# Designing a helical minibinder for a DUF4177 domain

The surface covered by the binder has two main parts: a loop that displays two leucines beside an arginine, and a neighboring turn where isoleucines flank a glycine and an aspartate. It belongs to a DUF4177 domain-containing protein from Bacteroidota. Every structure and binding effect described here is a computed prediction, with no measurement behind it.

Target sequence: MKKVIILAIALLVSFHSFSQTDTTKIEQYCEVIATPRLLSNKVTLEVNYGEEKSYWRDTRLKNDDGKLKKFNTIIDALNYMGKQGWAFVNAYPVKIGDIQIYHYGFRKLFSRSEVSDN

Starting binder sequence: MEEIIEAAINTDDQEEFDRLAEQLQDMMSLEEADKLLKRLKRMLKNGEIPADSPMAKVIREKMQ

A model of the two together, with the target as the first chain:
């Protein structure tokens, strides 16, 4: 009798804890830099989630095998971001000599539990 | 790097060109890539890149 009551209380506490999950959504942003390959029509992406640029980390988008992910067109790259749940915000070109680089702002809604504090 | 550039200019094999091009692009800063692109455009205009080569094809597309 007492053991069944204790088990039932534990189950009820578990349901209450589970039902109090924070569902608030917050917007997160990233910058995507699309760089054309010099000797092909493909593009590569660098994705920046607001990390310090002084990092020596490679922020270029890569396949599961660790090789640079290449897109046949800029639109293919944008569609990839859309499939990841990111929504387009803006774009602006930056020209470096004869090379044109596009910067894209993207946003995505995250639950509070998906976002690191600080 | 000049050896890789020369090989990329002279190959008529698309697979070899793609491999050499990837090596070059991975070695260069954007400033270096811009200088090379300008050089290759000049070379194409001067007839210094083999006609119908993979290099000539890609540089013509970059000039449009």
């Amino acid at each position: 009798m007492k053991k069944v009551i204790i088990l039932a209380i534990a189950l009820l506490v578990s349901f209450h804890s589970f039902s109090q999950t924070d569902t608030t959504k917050i917007e997160q942003y990233c910058e995507v830099i699309a760089t054309p390959r010099l000797l092909s029509n493909k593009v590569t992406l660098e994705v920046n989630y607001g990390e310090e640029k002084s990092y020596w980390r490679d922020t270029r988008l890569k396949n599961d095998d660790g090789k640079l992910k290449k897109f046949n067109t800029i639109i293919d790259a944008l569609n990839y971001m859309g499939k990841q749940g990111w929504a387009f915000v803006n774009a602006y070109p930056v020209k470096i000599g004869d090379i044109q680089i596009y910067h894209y702002g993207f946003r995505k809604l995250f639950s509070r539990s998906e976002v690191s504090d600080n | 790097m000049e050896e890789i550039i020369e090989a990329a200019i002279n190959t008529d094999d698309q697979e070899e060109f793609d491999r050499l091009a990837e090596q070059l692009q991975d070695m260069m800063s954007l400033e270096e890539a811009d200088k090379l692109l300008k050089r290759l455009k000049r070379m194409l205009k001067n007839g210094e890149i083999p006609a119908d080569s993979p290099m000539a094809k890609v540089i013509r597309e970059k000039m449009q």

Each variant is built on and compared with the reference, the best design so far.

## The leucine loop and the isoleucine turn

The model predicts impaired binding for Q25L+L30K+L36I+E61F. In the starting binder, Q25 on helix 2 rests against target R37, L38 and L39 and hydrogen-bonds to the backbone of both leucines. On helix 3, L30 touches target I96 and I101, and L36 touches target L38; E61 on helix 4 only grazes target N41. The variant has no reliable pose. Leucine cannot make glutamine's side-chain hydrogen bonds, but any of the four changes could be responsible.

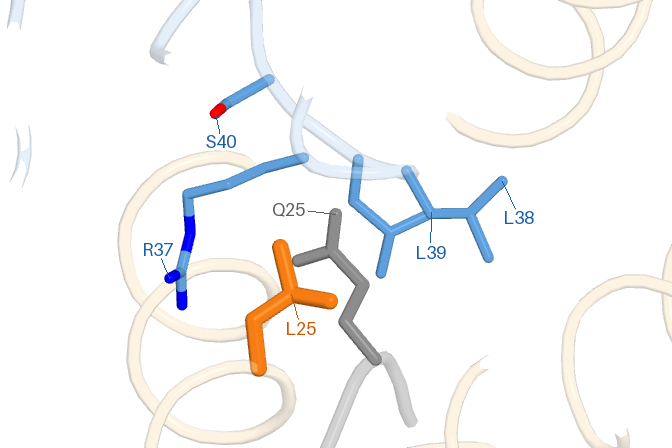
Q25L beside target R37, L38, L39 and S40, with the old side chain gray, the new one orange and the target's residues blue. These views use one predicted model apiece and draw its polar contacts as dashes; only those that persist from model to model count as bonds in the text.

For D34Y, the computed effect on binding is neutral. Binder D34, on helix 3, lies against target G97 and I99 and hydrogen-bonds to the backbone of D98, despite their like charges. Tyrosine gives up that bond and leans on target L38 and I99, while some neighboring nonpolar contacts disappear. New packing and relief from repulsion may offset the losses.

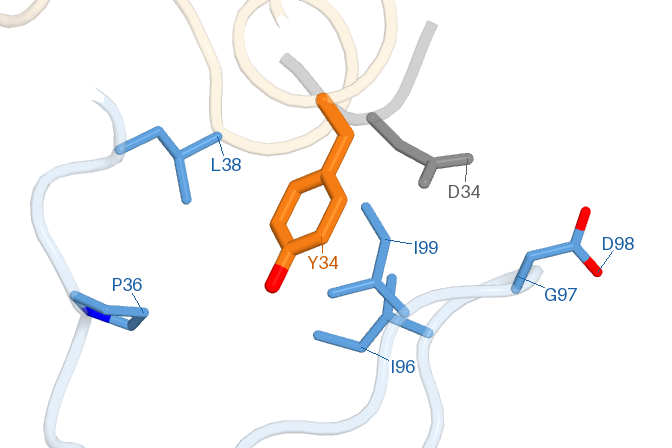
D34Y with target L38, I96, G97, D98 and I99.

With L30P, the binder is expected to track the reference closely. Proline keeps the contact with target I101 and loses I96, and binder D26 gains a backbone hydrogen bond to target R60. Position 30 lies near the start of helix 3, where proline is usually easiest to accommodate.

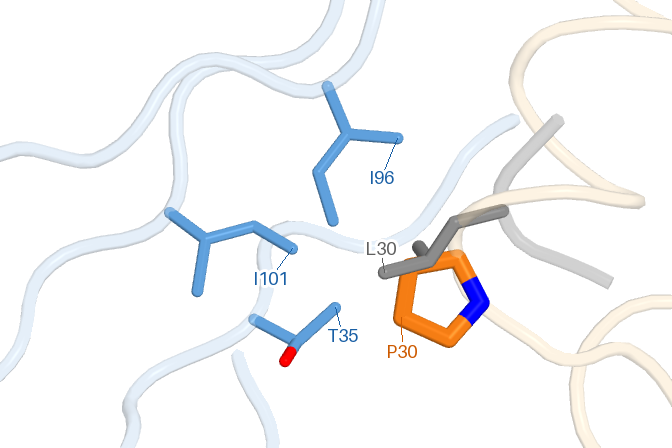
L30P near target T35, I96 and I101.

Modelled binding is essentially unaltered by D34E. The longer acid preserves the contacts with target G97 and I99 and the bond to the D98 backbone. The salt bridge from binder K41 to target D98 disappears at no evident cost.

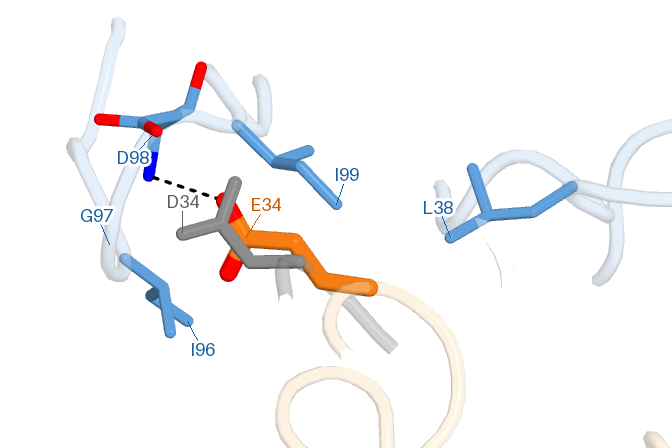
D34E facing target I96, G97, D98 and I99.

The predicted effect of L30I+D34S+M55K+V58N is unfavorable. Besides altering both residues that face the turn, this variant replaces M55 and V58, which cover target L39 from helix 4. No dependable pose emerges. Surrounding a leucine with charged and polar groups is a plausible cost, though it is not tested separately.

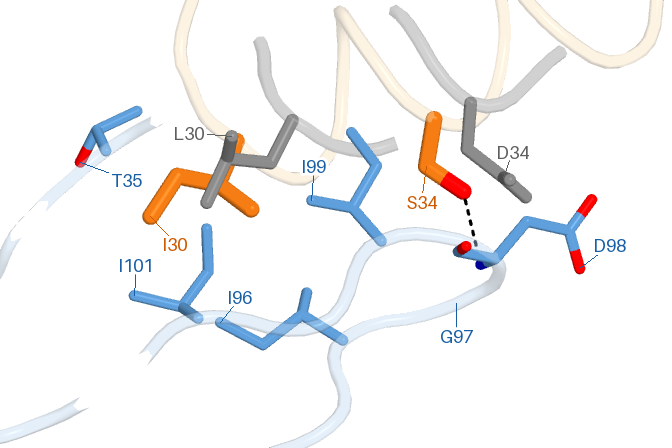
D34S and L30I near target I96, G97, D98, I99 and I101.

A binder carrying F17M+L37K is expected to underperform the reference. Binder F17, on helix 2, only brushes target L39, whereas L37 on helix 3 sits against target L38. The model cannot place the variant with confidence. Lysine may be a poor partner for that leucine, or losing F17 may disturb the binder's own fold.

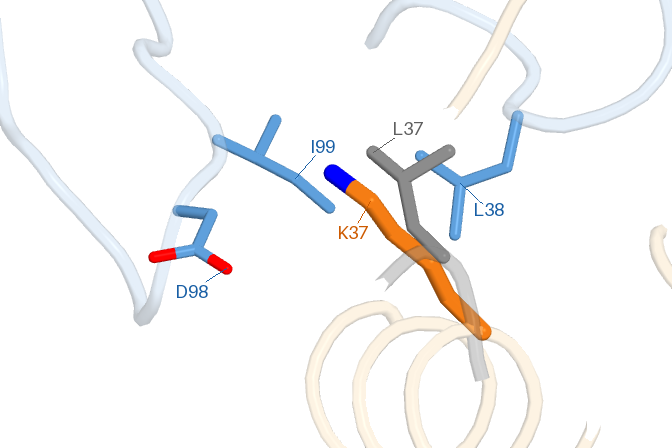
L37K beside target L38, D98 and I99.

## The loop backbone and its basic neighbors

The model predicts greatly improved binding for Q25D. Aspartate keeps the hydrogen bonds to the backbone of target L38 and L39, although it no longer packs against L39. Binder L24 now reaches that leucine, and M28 and K62 meet target L38. A carboxylate is a good acceptor for backbone NH groups, and the shorter side chain probably lets the loop settle closer. Q25D is carried forward in the new reference.

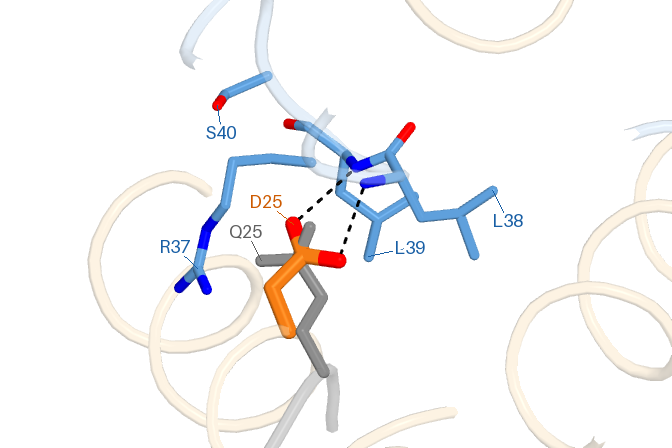
Q25D against target R37, L38, L39 and S40.

For D25N+L30F+D34N+M55L, the computed effect is strongly unfavorable, and the pose becomes uncertain. Both aspartates that bond to target backbone become neutral amides, and the residues touching target I96, I101 and L39 change shape. Asparagine has aspartate's size without its charge, so the charge at 25 may matter, but the other changes prevent a firm conclusion.

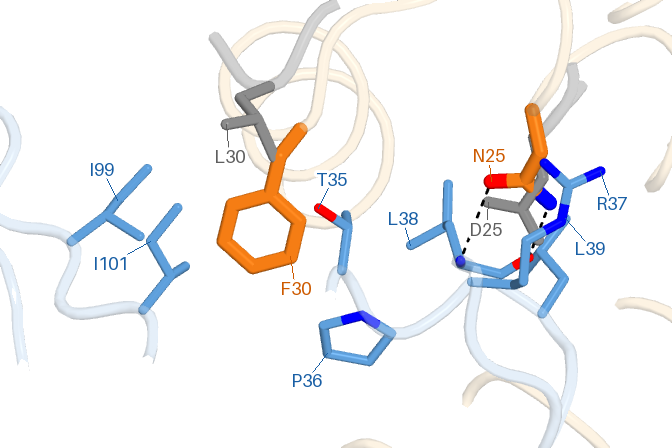
D25N and L30F near target R37, L38, L39, I99 and I101.

With E22K+A33G, predicted binding falls far below the reference. Binder E22, on helix 2, forms salt bridges with target R37 and K70, while A33 on helix 3 scarcely reaches target L38 and I99. No convincing pose remains. Lysine would face two positive charges and glycine tends to loosen helices, so either could contribute.

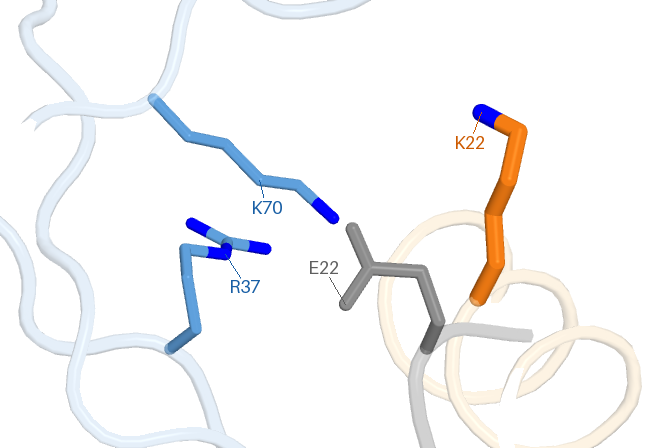
E22K opposite target R37 and K70.

## The edges of the interface

Modelled binding is severely impaired by D34T. Threonine loses the bond to the target D98 backbone and makes only glancing contact with I96 and I99. Binder L37 and K41 also let go of target D98, and M28 leaves target L38. Tyrosine lost the same hydrogen bond harmlessly in the starting design, so threonine's trouble may be that it offers little packing in exchange, with a branched shape ill suited to a helix.

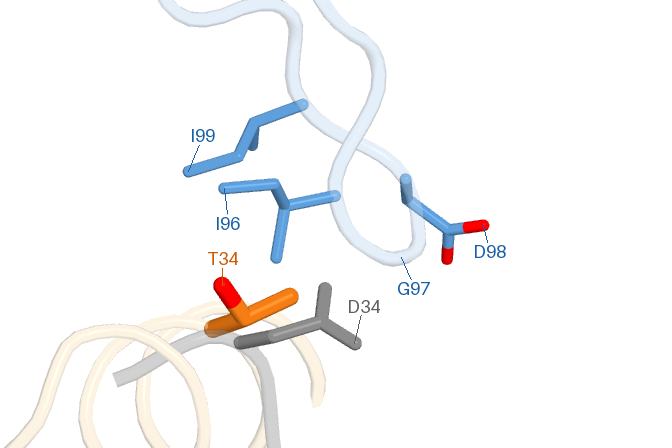
D34T beside target I96, G97, D98 and I99.

The computed effect of F17H+D26R is also strongly unfavorable. Binder D26, on helix 2, pairs with target R37 and K70, whereas arginine finds no lasting partner. H17 adds a hydrogen bond to the target L39 backbone and binder D25 picks up a salt bridge to R37, but L24 and D25 lose packing against the loop. Charge reversal is the likelier cause, though it is not isolated.

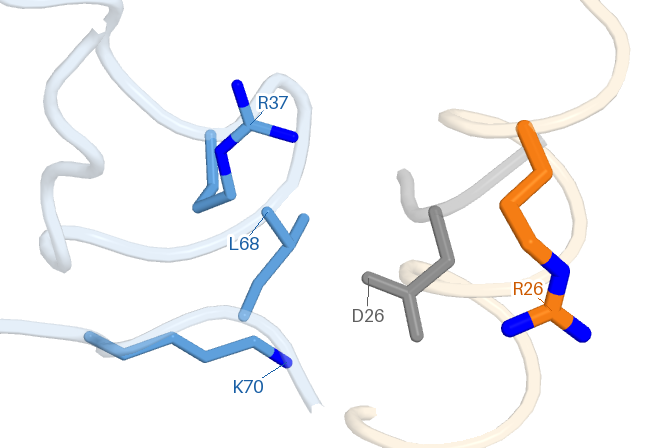
D26R near target R37, L68 and K70.

With E61K, the binder is predicted to stay level with the reference. The glutamate only skims target N41, and lysine has no persistent target contact. This peripheral position apparently tolerates either charge.

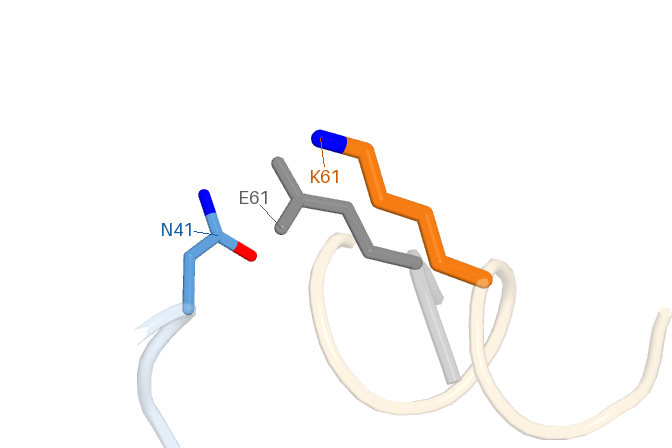
E61K near target N41.

The model predicts much weaker binding for E22L+D25F+L30S+A33S and finds no trustworthy pose. The variant removes the acid facing target R37 and K70, puts a bulky ring where D25 bonds to the loop backbone, and places serines near the target's isoleucines. Too many interactions are disturbed to blame any one.

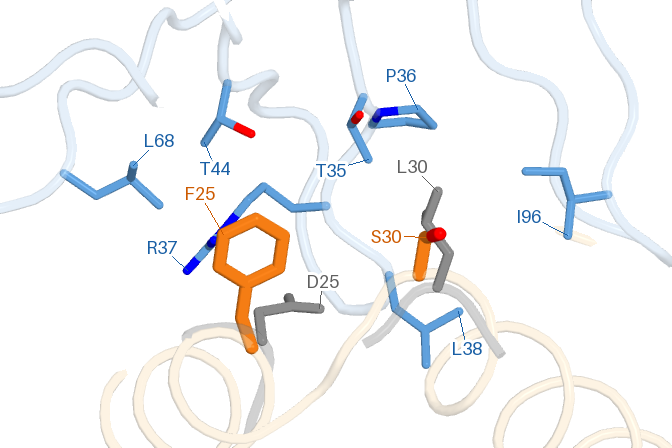
D25F and L30S, with the variant laid onto the earlier design's pose, near target R37, L38, L68 and I96.

## Helices 3 and 4 against the two loops

For E31M+L37Y+K38R+V58Q, the predicted effect is favorable. On helix 3, position 31 has no steady target contact before or after, Y37 keeps the contacts with target L38 and D98, and R38 still rests on D98. On helix 4, Q58 touches target S40 as well as L39. Binder D25 gains a salt bridge to target R37, though D25 and M28 lose packing on L38. Longer side chains may cover the loop better, but the credit belongs to the set, and all four changes enter the reference.

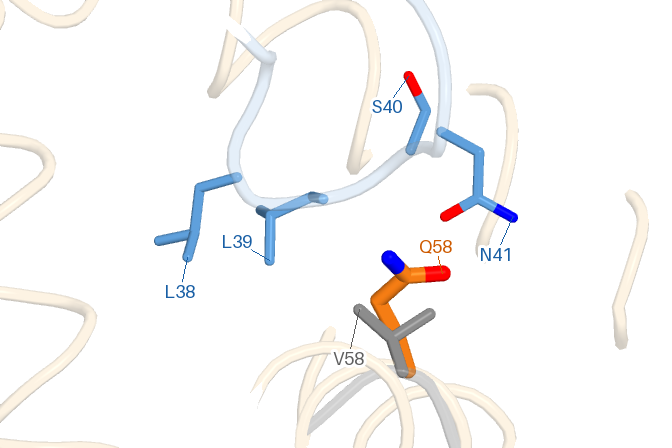
V58Q beside target L38, L39, S40 and N41.

With L30P+E61Q, the binder is expected to outbind the reference. Proline now touches target I96 and leaves I101, and Q61 only brushes target N41, to which E61 hydrogen-bonds in the reference. Binder D26 again gains a backbone bond to target R60, while E22 packs against target K70 and D34 against I96. Since L30P alone was neutral earlier, the gain may depend on E61Q or on the intervening changes. Both changes are carried forward.

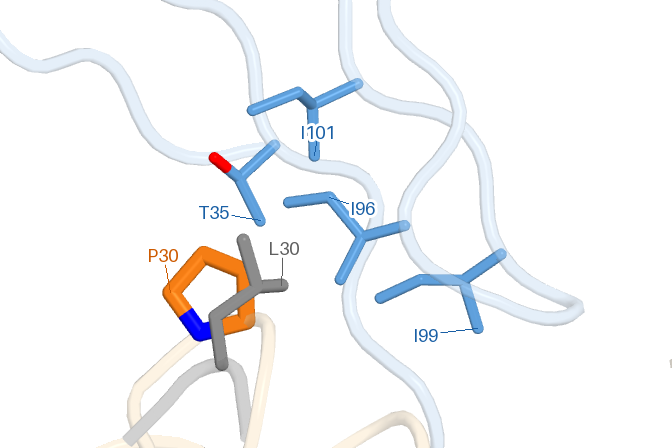
L30P with target T35, I96, I99 and I101.

## Helix 2 along the leucine loop

Modelled binding is badly impaired by F17R+E22R+L24V+D34E, with no well-defined pose. In the reference, binder E22 pairs with target K70 and makes a backbone hydrogen bond with R37, L24 packs against target L39, F17 grazes it, and D34 holds the turn. D34E was tolerated earlier, so suspicion falls more on helix 2, which gains two positive charges and a shorter side chain at 24.

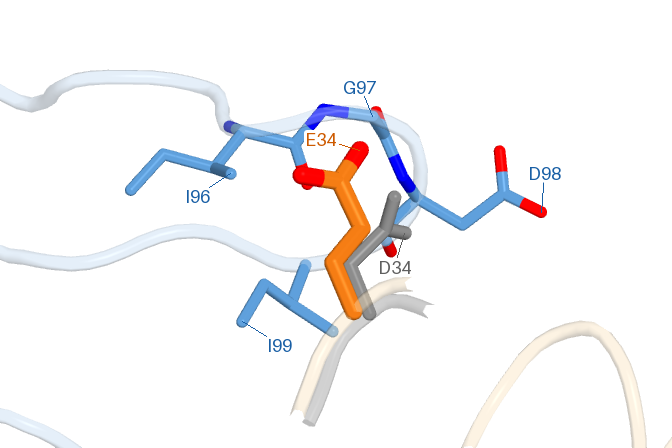
D34E, with the variant laid onto the earlier design's pose, beside target I96, G97, D98 and I99.

The computed effect of A21Q is strongly unfavorable. Binder A21 sits directly against target L39, and with glutamine the model finds no credible pose. The likely explanation is steric: alanine leaves room for the leucine, which a longer, polar side chain would crowd out.

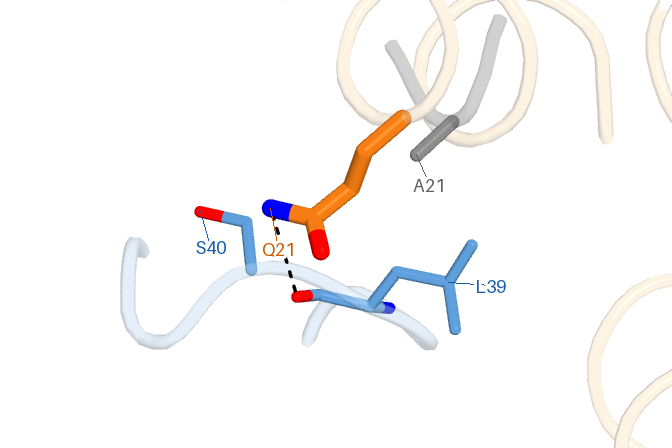
A21Q next to target L39 and S40.

## What this surface asks of a binder

The best design overall carries Q25D+L30P+E31M+L37Y+K38R+V58Q+E61Q. It has a confidently modelled interface and is predicted to bind far better than the starting design.

Final binder sequence: MEEIIEAAINTDDQEEFDRLAEQLDDMMSPMEADKLYRRLKRMLKNGEIPADSPMAKQIRQKMQ

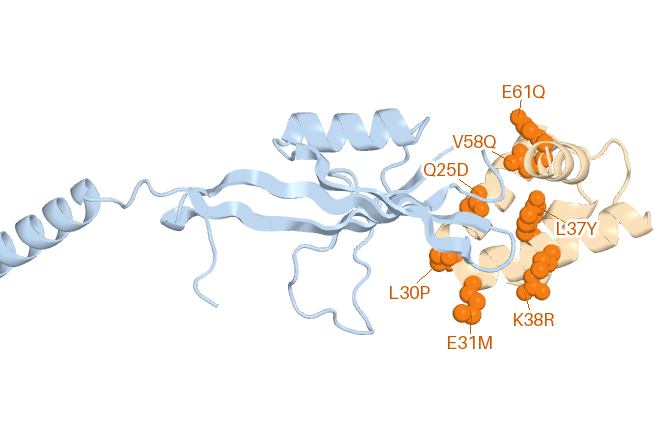
The whole final complex, with the target pale blue, the binder pale orange and the side chains that differ from the start as orange spheres.

The predictions favor a binder that grips the backbone of the target's R37–S40 loop and encloses its leucines. Aspartate at binder position 25 has the clearest support: in the final model it hydrogen-bonds to the backbone of target L38, L39 and S40 and pairs with R37. Binder Q58 and K62 add further bonds to the loop backbone. Target L39 fits against a small A21 and nonpolar L24 and M55, while target L38 meets binder L36 and Y37.

Beside the loop, the predictions favor acids at binder positions 22 and 26, facing target R37 and K70, although these were only changed alongside other residues. At the turn, position 34 appears to need either an acid that reaches the target D98 backbone or a large ring that packs instead. Proline is accepted at 30, and position 61 is permissive. The changes to avoid are glutamine at 21 and threonine at 34, and probably also positive charge at 22 or 26 and nonpolar residues at 25.